# Side-chain swaps in an antibody Fv directed at a DUF4332 protein

A valine at the end of a helix, just before a loop bearing an aspartate, marked the site studied on the DUF4332 domain-containing protein from Actinomycetota. All structures and outcomes described here came from computational prediction, and none was confirmed by experiment.

Target sequence: MPSIEAIEDIGSRHQARLKAADLGSCQNLLTAGATRRGRRVISETVGVAESRVLEWVNKADLMRIRGVSTQYSALLEAVGVDSIRKLRRSRLAQLHQALLDANDSRRNPLVQRLPSHGQIKGWIGQAKRLPQLVK

Starting Fv: VH: EVQLVESGGGLVQPGGSLKLSCAASGFTFSNYFMNWVRQAPGKGLEWVARINNPINGSDTYYADSVKDRFTISRDDSKNTAYLQMNNLKTEDTAVYYCARKEPRRFSGFDYWGQGTLVTVSS VL: QTVVTQEPSLTVSPGGTVTLTCGSSTGAVASGETANWVQQKPGQAPRGLIGSDDERLSGTPARFSGSLLGGKAALTLSGVQPEDEAEYYCLLLSETYAVFGGGTKLTVL

Predicted starting complex, target first:
């Protein structure tokens, strides 16, 4: 899994604090932040709200899916699909249309290239094989 | 421009029923969670119900005070949320507001309607 | 059942600074919930101000600032103006429920 630098919402000051706490990879961030207690510890260490930490952890969780970048994870979250469980339950045509509508309705699109039907199908297939980690 | 317009309020006797509507415009309604919030005369705000967007199963959630008596629903082809209120009690007298919420977990109620008055009185 | 506690009333002079607080009887504000702030001026519909603890919603003036202080949320108004006289509700949101506080009546004198 990539560095936490792949999560563009994390500012440089927060990245430095995460790295100092051995949370410089998305996998380490996801593992440490999978539980509410773990997220509270990260929140105290970095100096941000627990809700902000959960937002970062959810992005790392979705990025376990091959082809889901930080921008595509933000697009999924924009329609309320912020977990592997929600993604595996998604209907392909419905999800594709929802992502299109969410990106097109924005003055500043979240992504420049919309995901194809085939990419989303691959994401759902991967989500069905991945365990739920974030509690 | 985002607008939410509630309708269907009125005077009803205890034990009666009423159905409220919240007509939405200026945004893609089917992408949003919809909420009902009420305010009894001279009192504070009380959350009543939420319905999620269709991609999240249109799941519904209710305050304990209205559970089993009220039903929130949506018709995305009409850009409208509904609140079916059954077995009304005098303590249900309030202005009922609808409010939208972005489906992302970390968001608030960003736009509200003007409200519709429900009076439950003999 | 979660109870959300707010100061019943506060008074501030124009141009002053005031902080409204929002606490939970269970400490639930920090446990996967977000604190949100809603303004209601007399005779008007409510208006969203702050979402997700500190995010200004559309149209919220910069003088309004949200923060989270351990188990409590705070709404700080800096450079208060007469039109800020209103009732301010704290709202705790989770995935399955929402709870309003009793509201803080802010008087600008």
């Amino acid at each position: 899994m990539p560095s936490i630098e792949a999560i563009e919402d994390i500012g440089s000051r927060h990245q430095a604090r995460l790295k100092a706490a051995d949370l410089g990879s998305c996998q380490n961030l996801l593992t440490a932040g999978a539980t509410r207690r773990g997220r509270r510890v990260i929140s105290e260490t970095v100096g941000v709200a627990e809700s902000r930490v959960l937002e970062w952890v959810n992005k790392a969780d979705l990025m376990r899916i091959r082809g889901v970048s930080t921008q595509y994870s933000a697009l999924l979250e924009a329609v309320g699909v912020d977990s592997i469980r929600k993604l595996r339950r998604s209907r392909l045509a419905q999800l594709h249309q929802a992502l299109l509508d969410a990106n097109d309705s924005r003055r500043n699109p979240l992504v420049q290239r919309l995901p194809s039907h085939g990419q989303i199908k691959g994401w759902i297939g991967q989500a069905k094989r991945l365990p739920q980690l974030v509690k | 421009e985002v607008q939410l317009v509630e309708s269907g309020g009125g005077l009803v006797q205890p034990g009666g029923s009423l159905k409220l509507s919240c007509a939405a415009s200026g945004f893609t309604f089917s992408n949003y969670f919809m909420n009902w919030v009420r305010q009894a005369p001279g009192k504070g705000l009380e959350w009543v119900a939420r319905i999620n967007n269709p991609i999240n199963g249109s799941d519904t959630y209710y305050a304990d005070s209205v559970k089993d008596r009220f039903t929130i629903s949506r018709d995305d082809s009409k850009n409208t949320a509904y609140l079916q209120m059954n077995n009304l009690k005098t303590e249900d007298t309030a202005v009922y507001y609808c409010a939208r919420k972005e489906p992302r977990r970390f968001s608030g109620f960003d736009y509200w309607g003007q409200g519709t008055l429900v009076t439950v009185s003999s | 059942q979660t109870v959300v506690t707010q100061e019943p009333s506060l008074t501030v002079s124009p141009g002053g600074t005031v902080t409204l607080t929002c606490g939970s009887s269970t400490g639930a504000v920090a446990s996967g919930e977000t604190a949100n702030w809603v303004q209601q001026k007399p005779g008007q519909a409510p208006r969203g101000l702050i979402g997700s603890d500190d995010e200004r919603l559309s149209g919220t003036p910069a003088r309004f600032s949200g923060s989270l202080l351990g188990g409590k949320a705070a709404l700080t108004l800096s450079g208060v103006q007469p039109e800020d006289e209103a009732e301010y509700y704290c709202l705790l949101l989770s995935e399955t429920y929402a709870v309003f506080g009793g509201g803080t009546k802010l008087t600008v004198l």

Numbering is sequential along each chain and follows no antibody scheme. Binder residues are labelled heavy or light, and all others belong to the target. Each mutant was compared with the baseline, the best design up to that point.

At the start, heavy CDR-H2 and CDR-H3 converged on that valine, Val79. CDR-H3 also reached Asp82 and the helix carrying Ser51, Leu54 and Glu55, while the light chain met Ala49, Ser51, Arg52 and Lys86.

## Heavy P54V and R105F

Combining heavy P54V in CDR-H2 with heavy R105F in CDR-H3 gave a poorer predicted binder. Heavy position 54 only grazed Gln94 with either side chain. Heavy Arg105 had rested against Leu54 and formed a salt bridge with Asp82, whereas phenylalanine lay against Lys86. Losing the bridge may have outweighed any relief from removing a positive charge near Lys86.

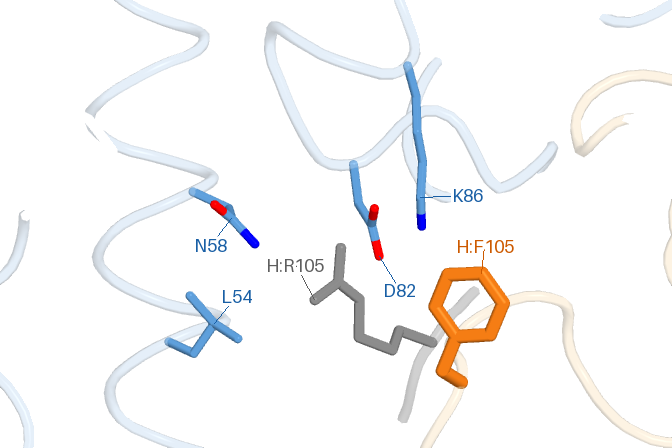
Heavy R105F is shown near Leu54, Asp82 and Lys86, with the old side chain gray, the new one orange and target residues blue. Throughout, dashed lines are the polar contacts of just the one model drawn; the description keeps to bonds found in a majority of the models.

## Heavy N56D and light D54E

Predicted affinity decreased with heavy N56D and light D54E. In CDR-H2, heavy Asn56 had hydrogen-bonded to the Val79 backbone and touched Gly80. Aspartate, which lacks the amide donor, paired with Lys86 instead, and light Glu95 lost its own bridge to that lysine. In CDR-L2, the longer light Glu54 failed to keep the salt bridge with Arg52. The new pairing apparently did not repay these losses.

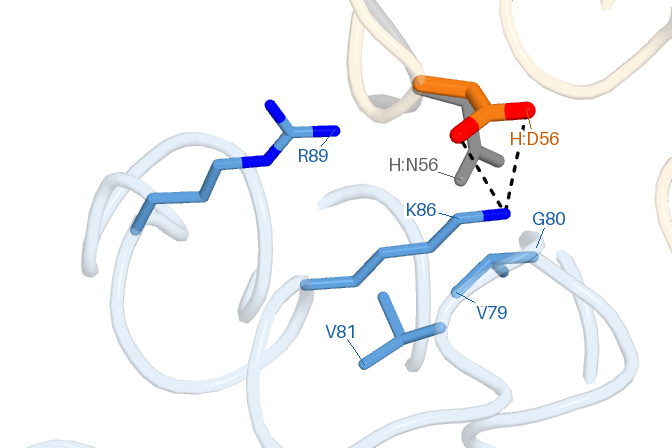
Heavy N56D is shown beside Val79, Gly80 and Lys86.

## Heavy P103V and R105K

The predicted effect of heavy P103V with R105K was strongly negative. Heavy Pro103 had sat against Val79, and heavy Arg105 had paired with Asp82, but the mutant could not be placed reliably on the target. Proline restricts the backbone and may have held CDR-H3 in shape, although the two swaps were not separated.

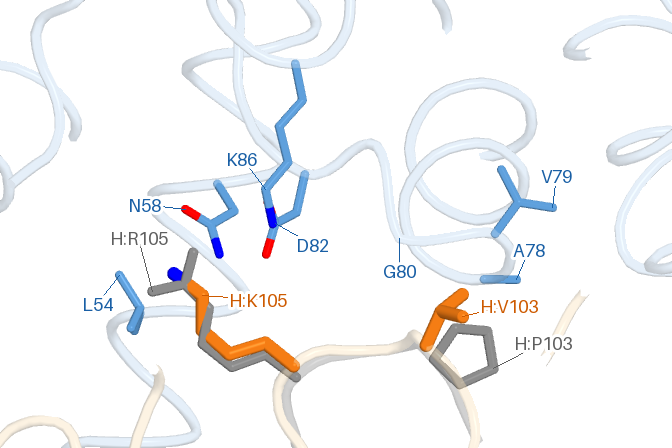
Heavy P103V and R105K are shown with Leu54, Val79 and Asp82.

## Heavy T28I and N31L

The CDR-H1 swaps heavy T28I and N31L increased predicted affinity, and both entered the baseline. Heavy Thr28 had contacted Asp101, and isoleucine extended to Ser105 as well. Heavy Asn31 had merely brushed Ala98, Asp101 and Ala102, whereas leucine settled against them. Alanines leave a helix face open to larger nonpolar partners, which plausibly explained the joint gain.

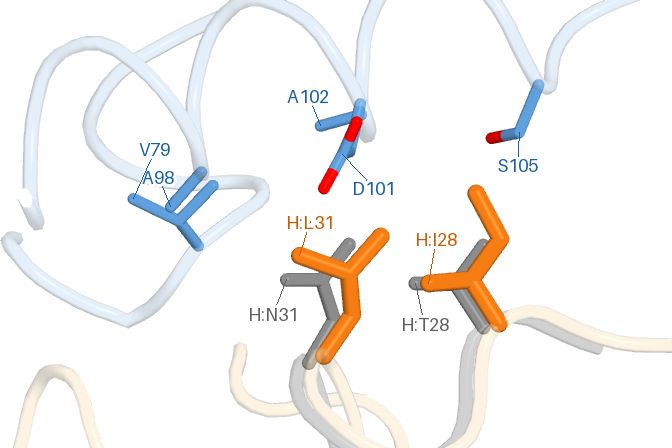
Heavy T28I and N31L are shown along Ala98, Asp101, Ala102 and Ser105.

## Heavy P103F and light D53N

The mutant carrying heavy P103F and light D53N was a far poorer predicted binder. In the baseline, heavy Pro103 fitted against Val79 and Gly80, while light Asp53 of CDR-L2 skimmed Ala49 and Ser51. No dependable complex emerged for the mutant, so its contacts could not be read. A phenyl ring may have been too bulky for the proline's place.

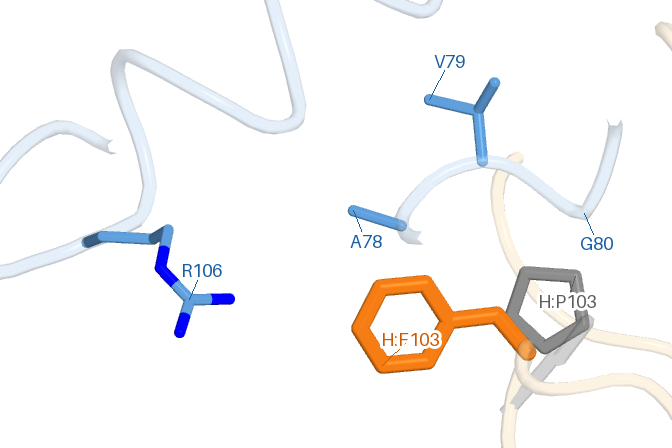
Heavy P103F is shown near Ala78, Val79 and Gly80.

## Heavy P103F and light D54Y

When heavy P103F was paired with light D54Y, predicted affinity decreased sharply. Light Asp54 had only marginal contact with Arg52 in this baseline, and the mutant's position on the target was again uncertain. Suspicion fell on the shared removal of heavy Pro103 from Val79 and Gly80, although that swap was never tested alone.

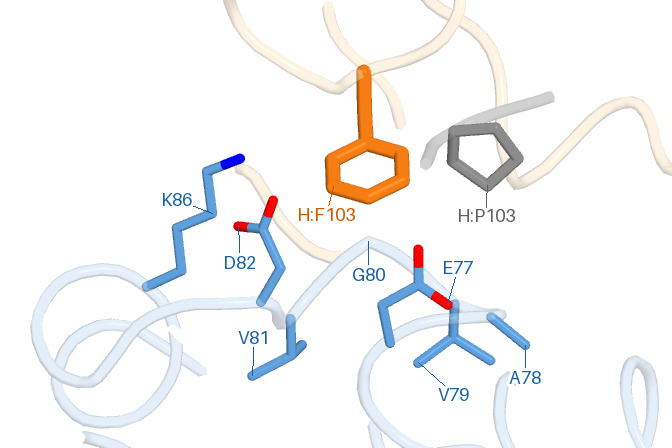
Heavy P103F is shown with the target segment from Glu77 to Asp82.

## Heavy I55V

Heavy I55V alone had a positive predicted effect and was carried forward. In CDR-H2, heavy Ile55 had contacted Val79, Gln94 and Leu95. Valine, shorter by one carbon, kept Val79 and Leu95 and exchanged Gln94 for Ala98. The smaller branched side chain seemed to sit more comfortably in this nonpolar patch.

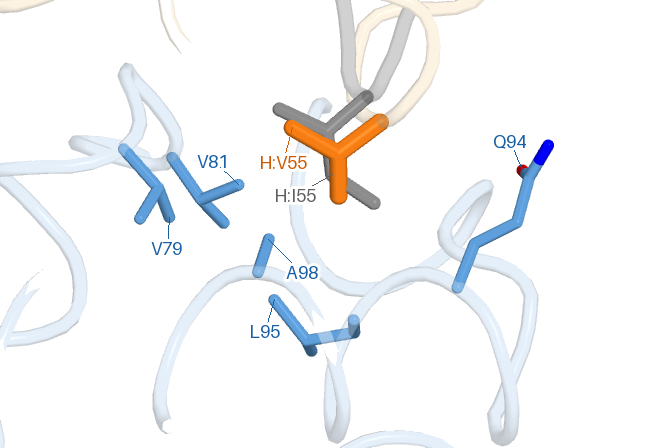
Heavy I55V is shown among Val79, Gln94, Leu95 and Ala98.

## Heavy V55I and F106D

The reversion heavy V55I, together with heavy F106D, produced a much poorer predicted binder. Isoleucine resumed its earlier contacts. In CDR-H3, heavy Phe106 had covered Ser51, Leu54 and Glu55, but aspartate found no lasting partner. A small carboxylate would be expected to suit neither the leucine nor the acidic Glu55, which probably added to the cost of the reversion.

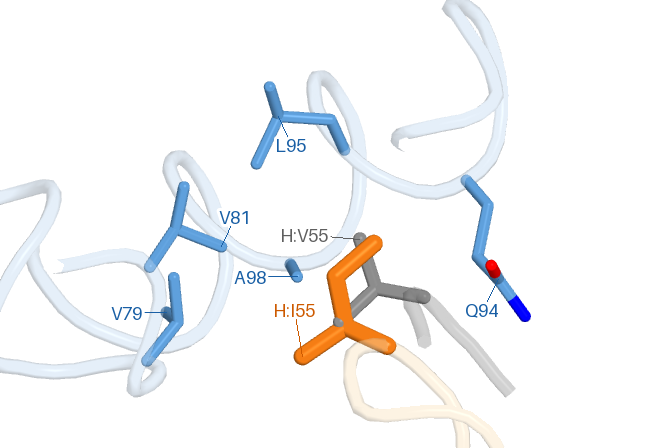
Heavy V55I is shown among Val79, Gln94, Leu95 and Ala98.

## Light V29I and D53Y

Light V29I with D53Y yielded a better predicted binder, which became the baseline. Light position 29, in CDR-L1, made no sustained target contact in either form. Light Asp53 had hydrogen-bonded to Ser51, whereas tyrosine leaned on Ala49. Nonpolar contact may have been worth more here than the hydrogen bond, though an indirect contribution from light Ile29 remained possible.

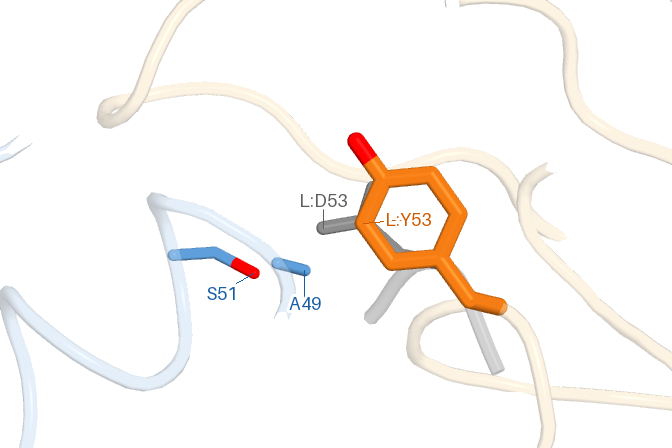
Light D53Y is shown beside Ala49 and Ser51.

## Heavy R105K and F106H

For heavy R105K with F106H, the predicted effect was negative. Lysine kept the charge of heavy Arg105 but lost its salt bridge, scarcely reaching Asp82. Heavy His106 hydrogen-bonded to Glu55 and the Ser51 backbone and touched Arg52, yet gave up the phenylalanine's contact with Leu54. The added polar bonds apparently could not replace the bridge and the hydrophobic contact.

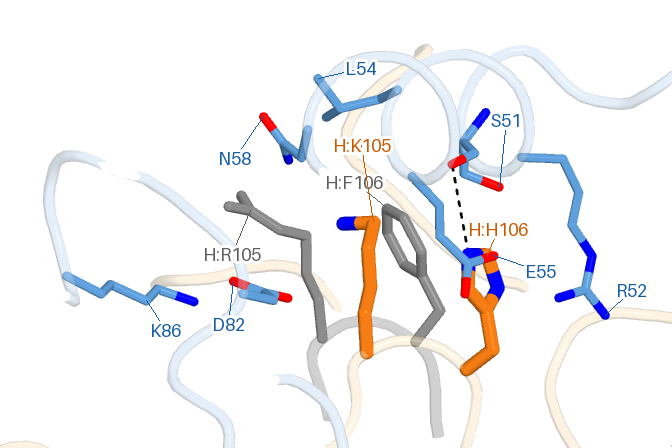
Heavy R105K and F106H are shown with Ser51, Leu54, Glu55 and Asp82.

## Heavy P103M and light E55W

Heavy P103M and light E55W together brought a large decrease in predicted affinity. Methionine exchanged the proline's close fit on Val79 for glancing contacts from Glu77 to Gly80. In CDR-L2, light Glu55 had just reached Arg52, and tryptophan made no stable contact. Heavy Phe106 also lost Ser51 and Glu55, and light Ser31 moved from Arg39 to Arg36, suggesting a wider shift of the interface.

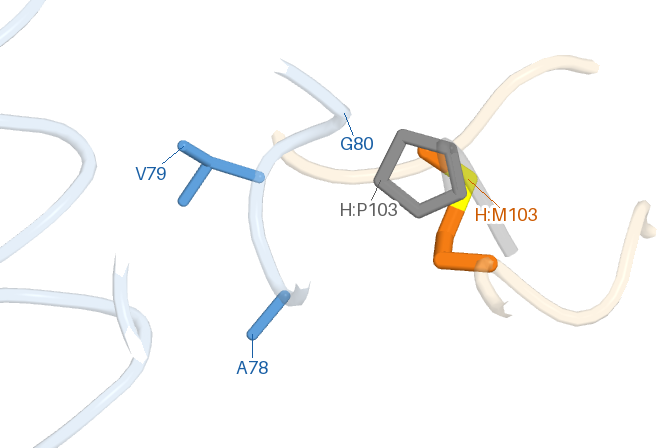
Heavy P103M is shown near Ala78, Val79 and Gly80, with the old binder laid onto the new pose.

## Light T34S and Y53M

Predicted affinity increased with light T34S and Y53M, and both were retained. Light position 34, in CDR-L1, still only grazed Ser51, and methionine met Ala49 as tyrosine had, so the local contacts did not explain the gain. Elsewhere, the backbone of light Ser31 gained a hydrogen bond to Glu50, and heavy Arg104 formed a salt bridge with target Glu55, albeit near the like-charged Arg52. The slimmer side chains may have allowed this adjustment.

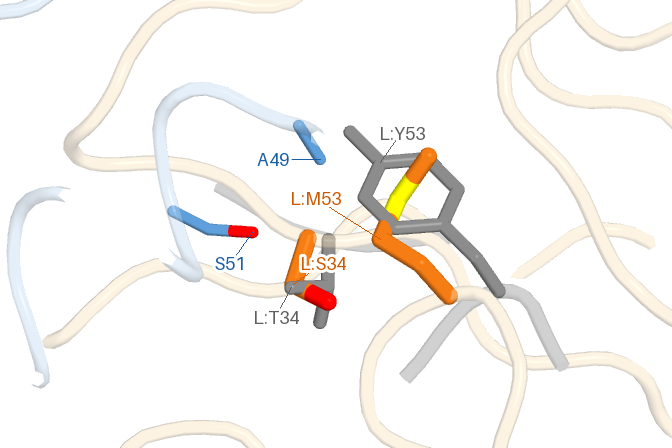
Light T34S and Y53M are shown with Ala49 and Ser51.

## Heavy F106I

On its own, heavy F106I made the Fv a poorer predicted binder. Isoleucine kept the contact with target Glu55 but not those with Ser51 and Leu54, and the backbone of light Ser52 lost a hydrogen bond to Arg52. Hydrophobicity alone thus seemed insufficient without the reach of the phenyl ring.

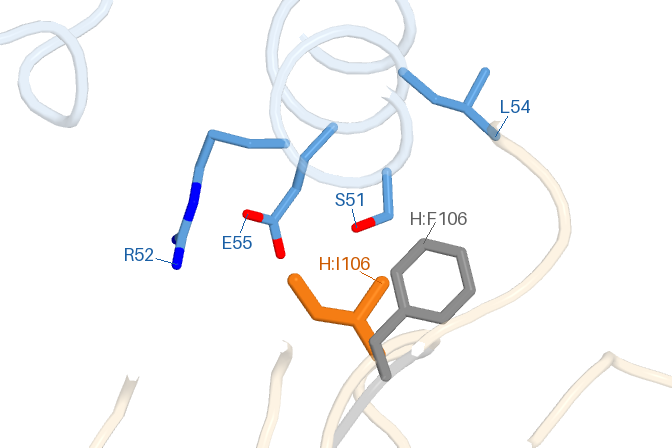
Heavy F106I is shown with Ser51, Arg52, Leu54 and Glu55.

## Heavy G108A

Heavy G108A left predicted affinity essentially unchanged and was not adopted. Neither glycine nor alanine at this CDR-H3 position engaged the target steadily, consistent with a methyl group tolerated outside the interface.

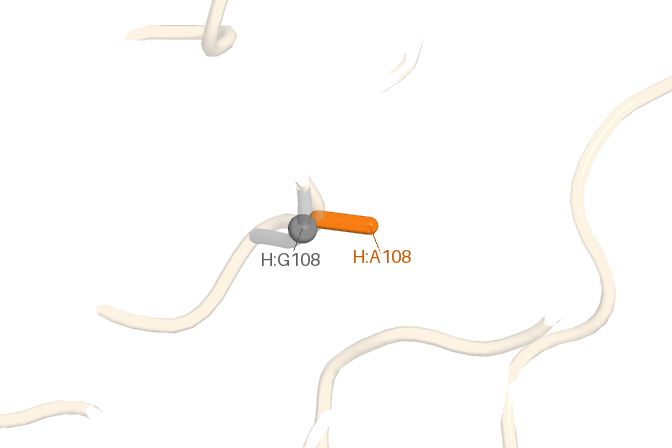
Heavy G108A is shown with no target residue close enough to be drawn.

## The resulting design and the target's preferences

The best design overall carried heavy T28I, N31L and I55V with light V29I, T34S and D53M. It was a far better predicted binder than the starting Fv, and its interface was modelled with confidence.

Final Fv: VH: EVQLVESGGGLVQPGGSLKLSCAASGFIFSLYFMNWVRQAPGKGLEWVARINNPVNGSDTYYADSVKDRFTISRDDSKNTAYLQMNNLKTEDTAVYYCARKEPRRFSGFDYWGQGTLVTVSS VL: QTVVTQEPSLTVSPGGTVTLTCGSSTGAIASGESANWVQQKPGQAPRGLIGSMDERLSGTPARFSGSLLGGKAALTLSGVQPEDEAEYYCLLLSETYAVFGGGTKLTVL

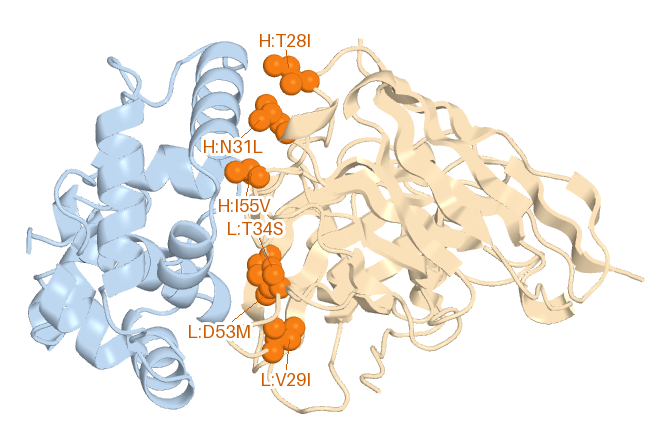
The whole final complex is shown with the target pale blue, the binder pale orange and side chains that differ from the start as orange spheres.

The predictions favored a CDR-H3 with heavy Pro103 against Val79, heavy Arg105 paired with Asp82, and heavy Phe106 across Ser51, Leu54 and Glu55. Around this core they preferred nonpolar side chains: heavy Ile28 and Leu31 together on the helix bearing Asp101, a compact heavy Val55 beside Leu95 and Ala98, and light Met53, tested alongside light Ser34, on Ala49. The retained polar contacts included heavy Asn53 and Asn56 with the Val79 backbone, light Asp54 with Arg52, and light Glu95 with Lys86.

The predictions disfavored aspartate, histidine or isoleucine at heavy position 106, phenylalanine or lysine at heavy position 105, and heavy N56D with light D54E, although only the isoleucine was tested alone. Above all, they argued against replacing heavy Pro103, since every mutant lacking it was a far poorer predicted binder, whichever swap accompanied it.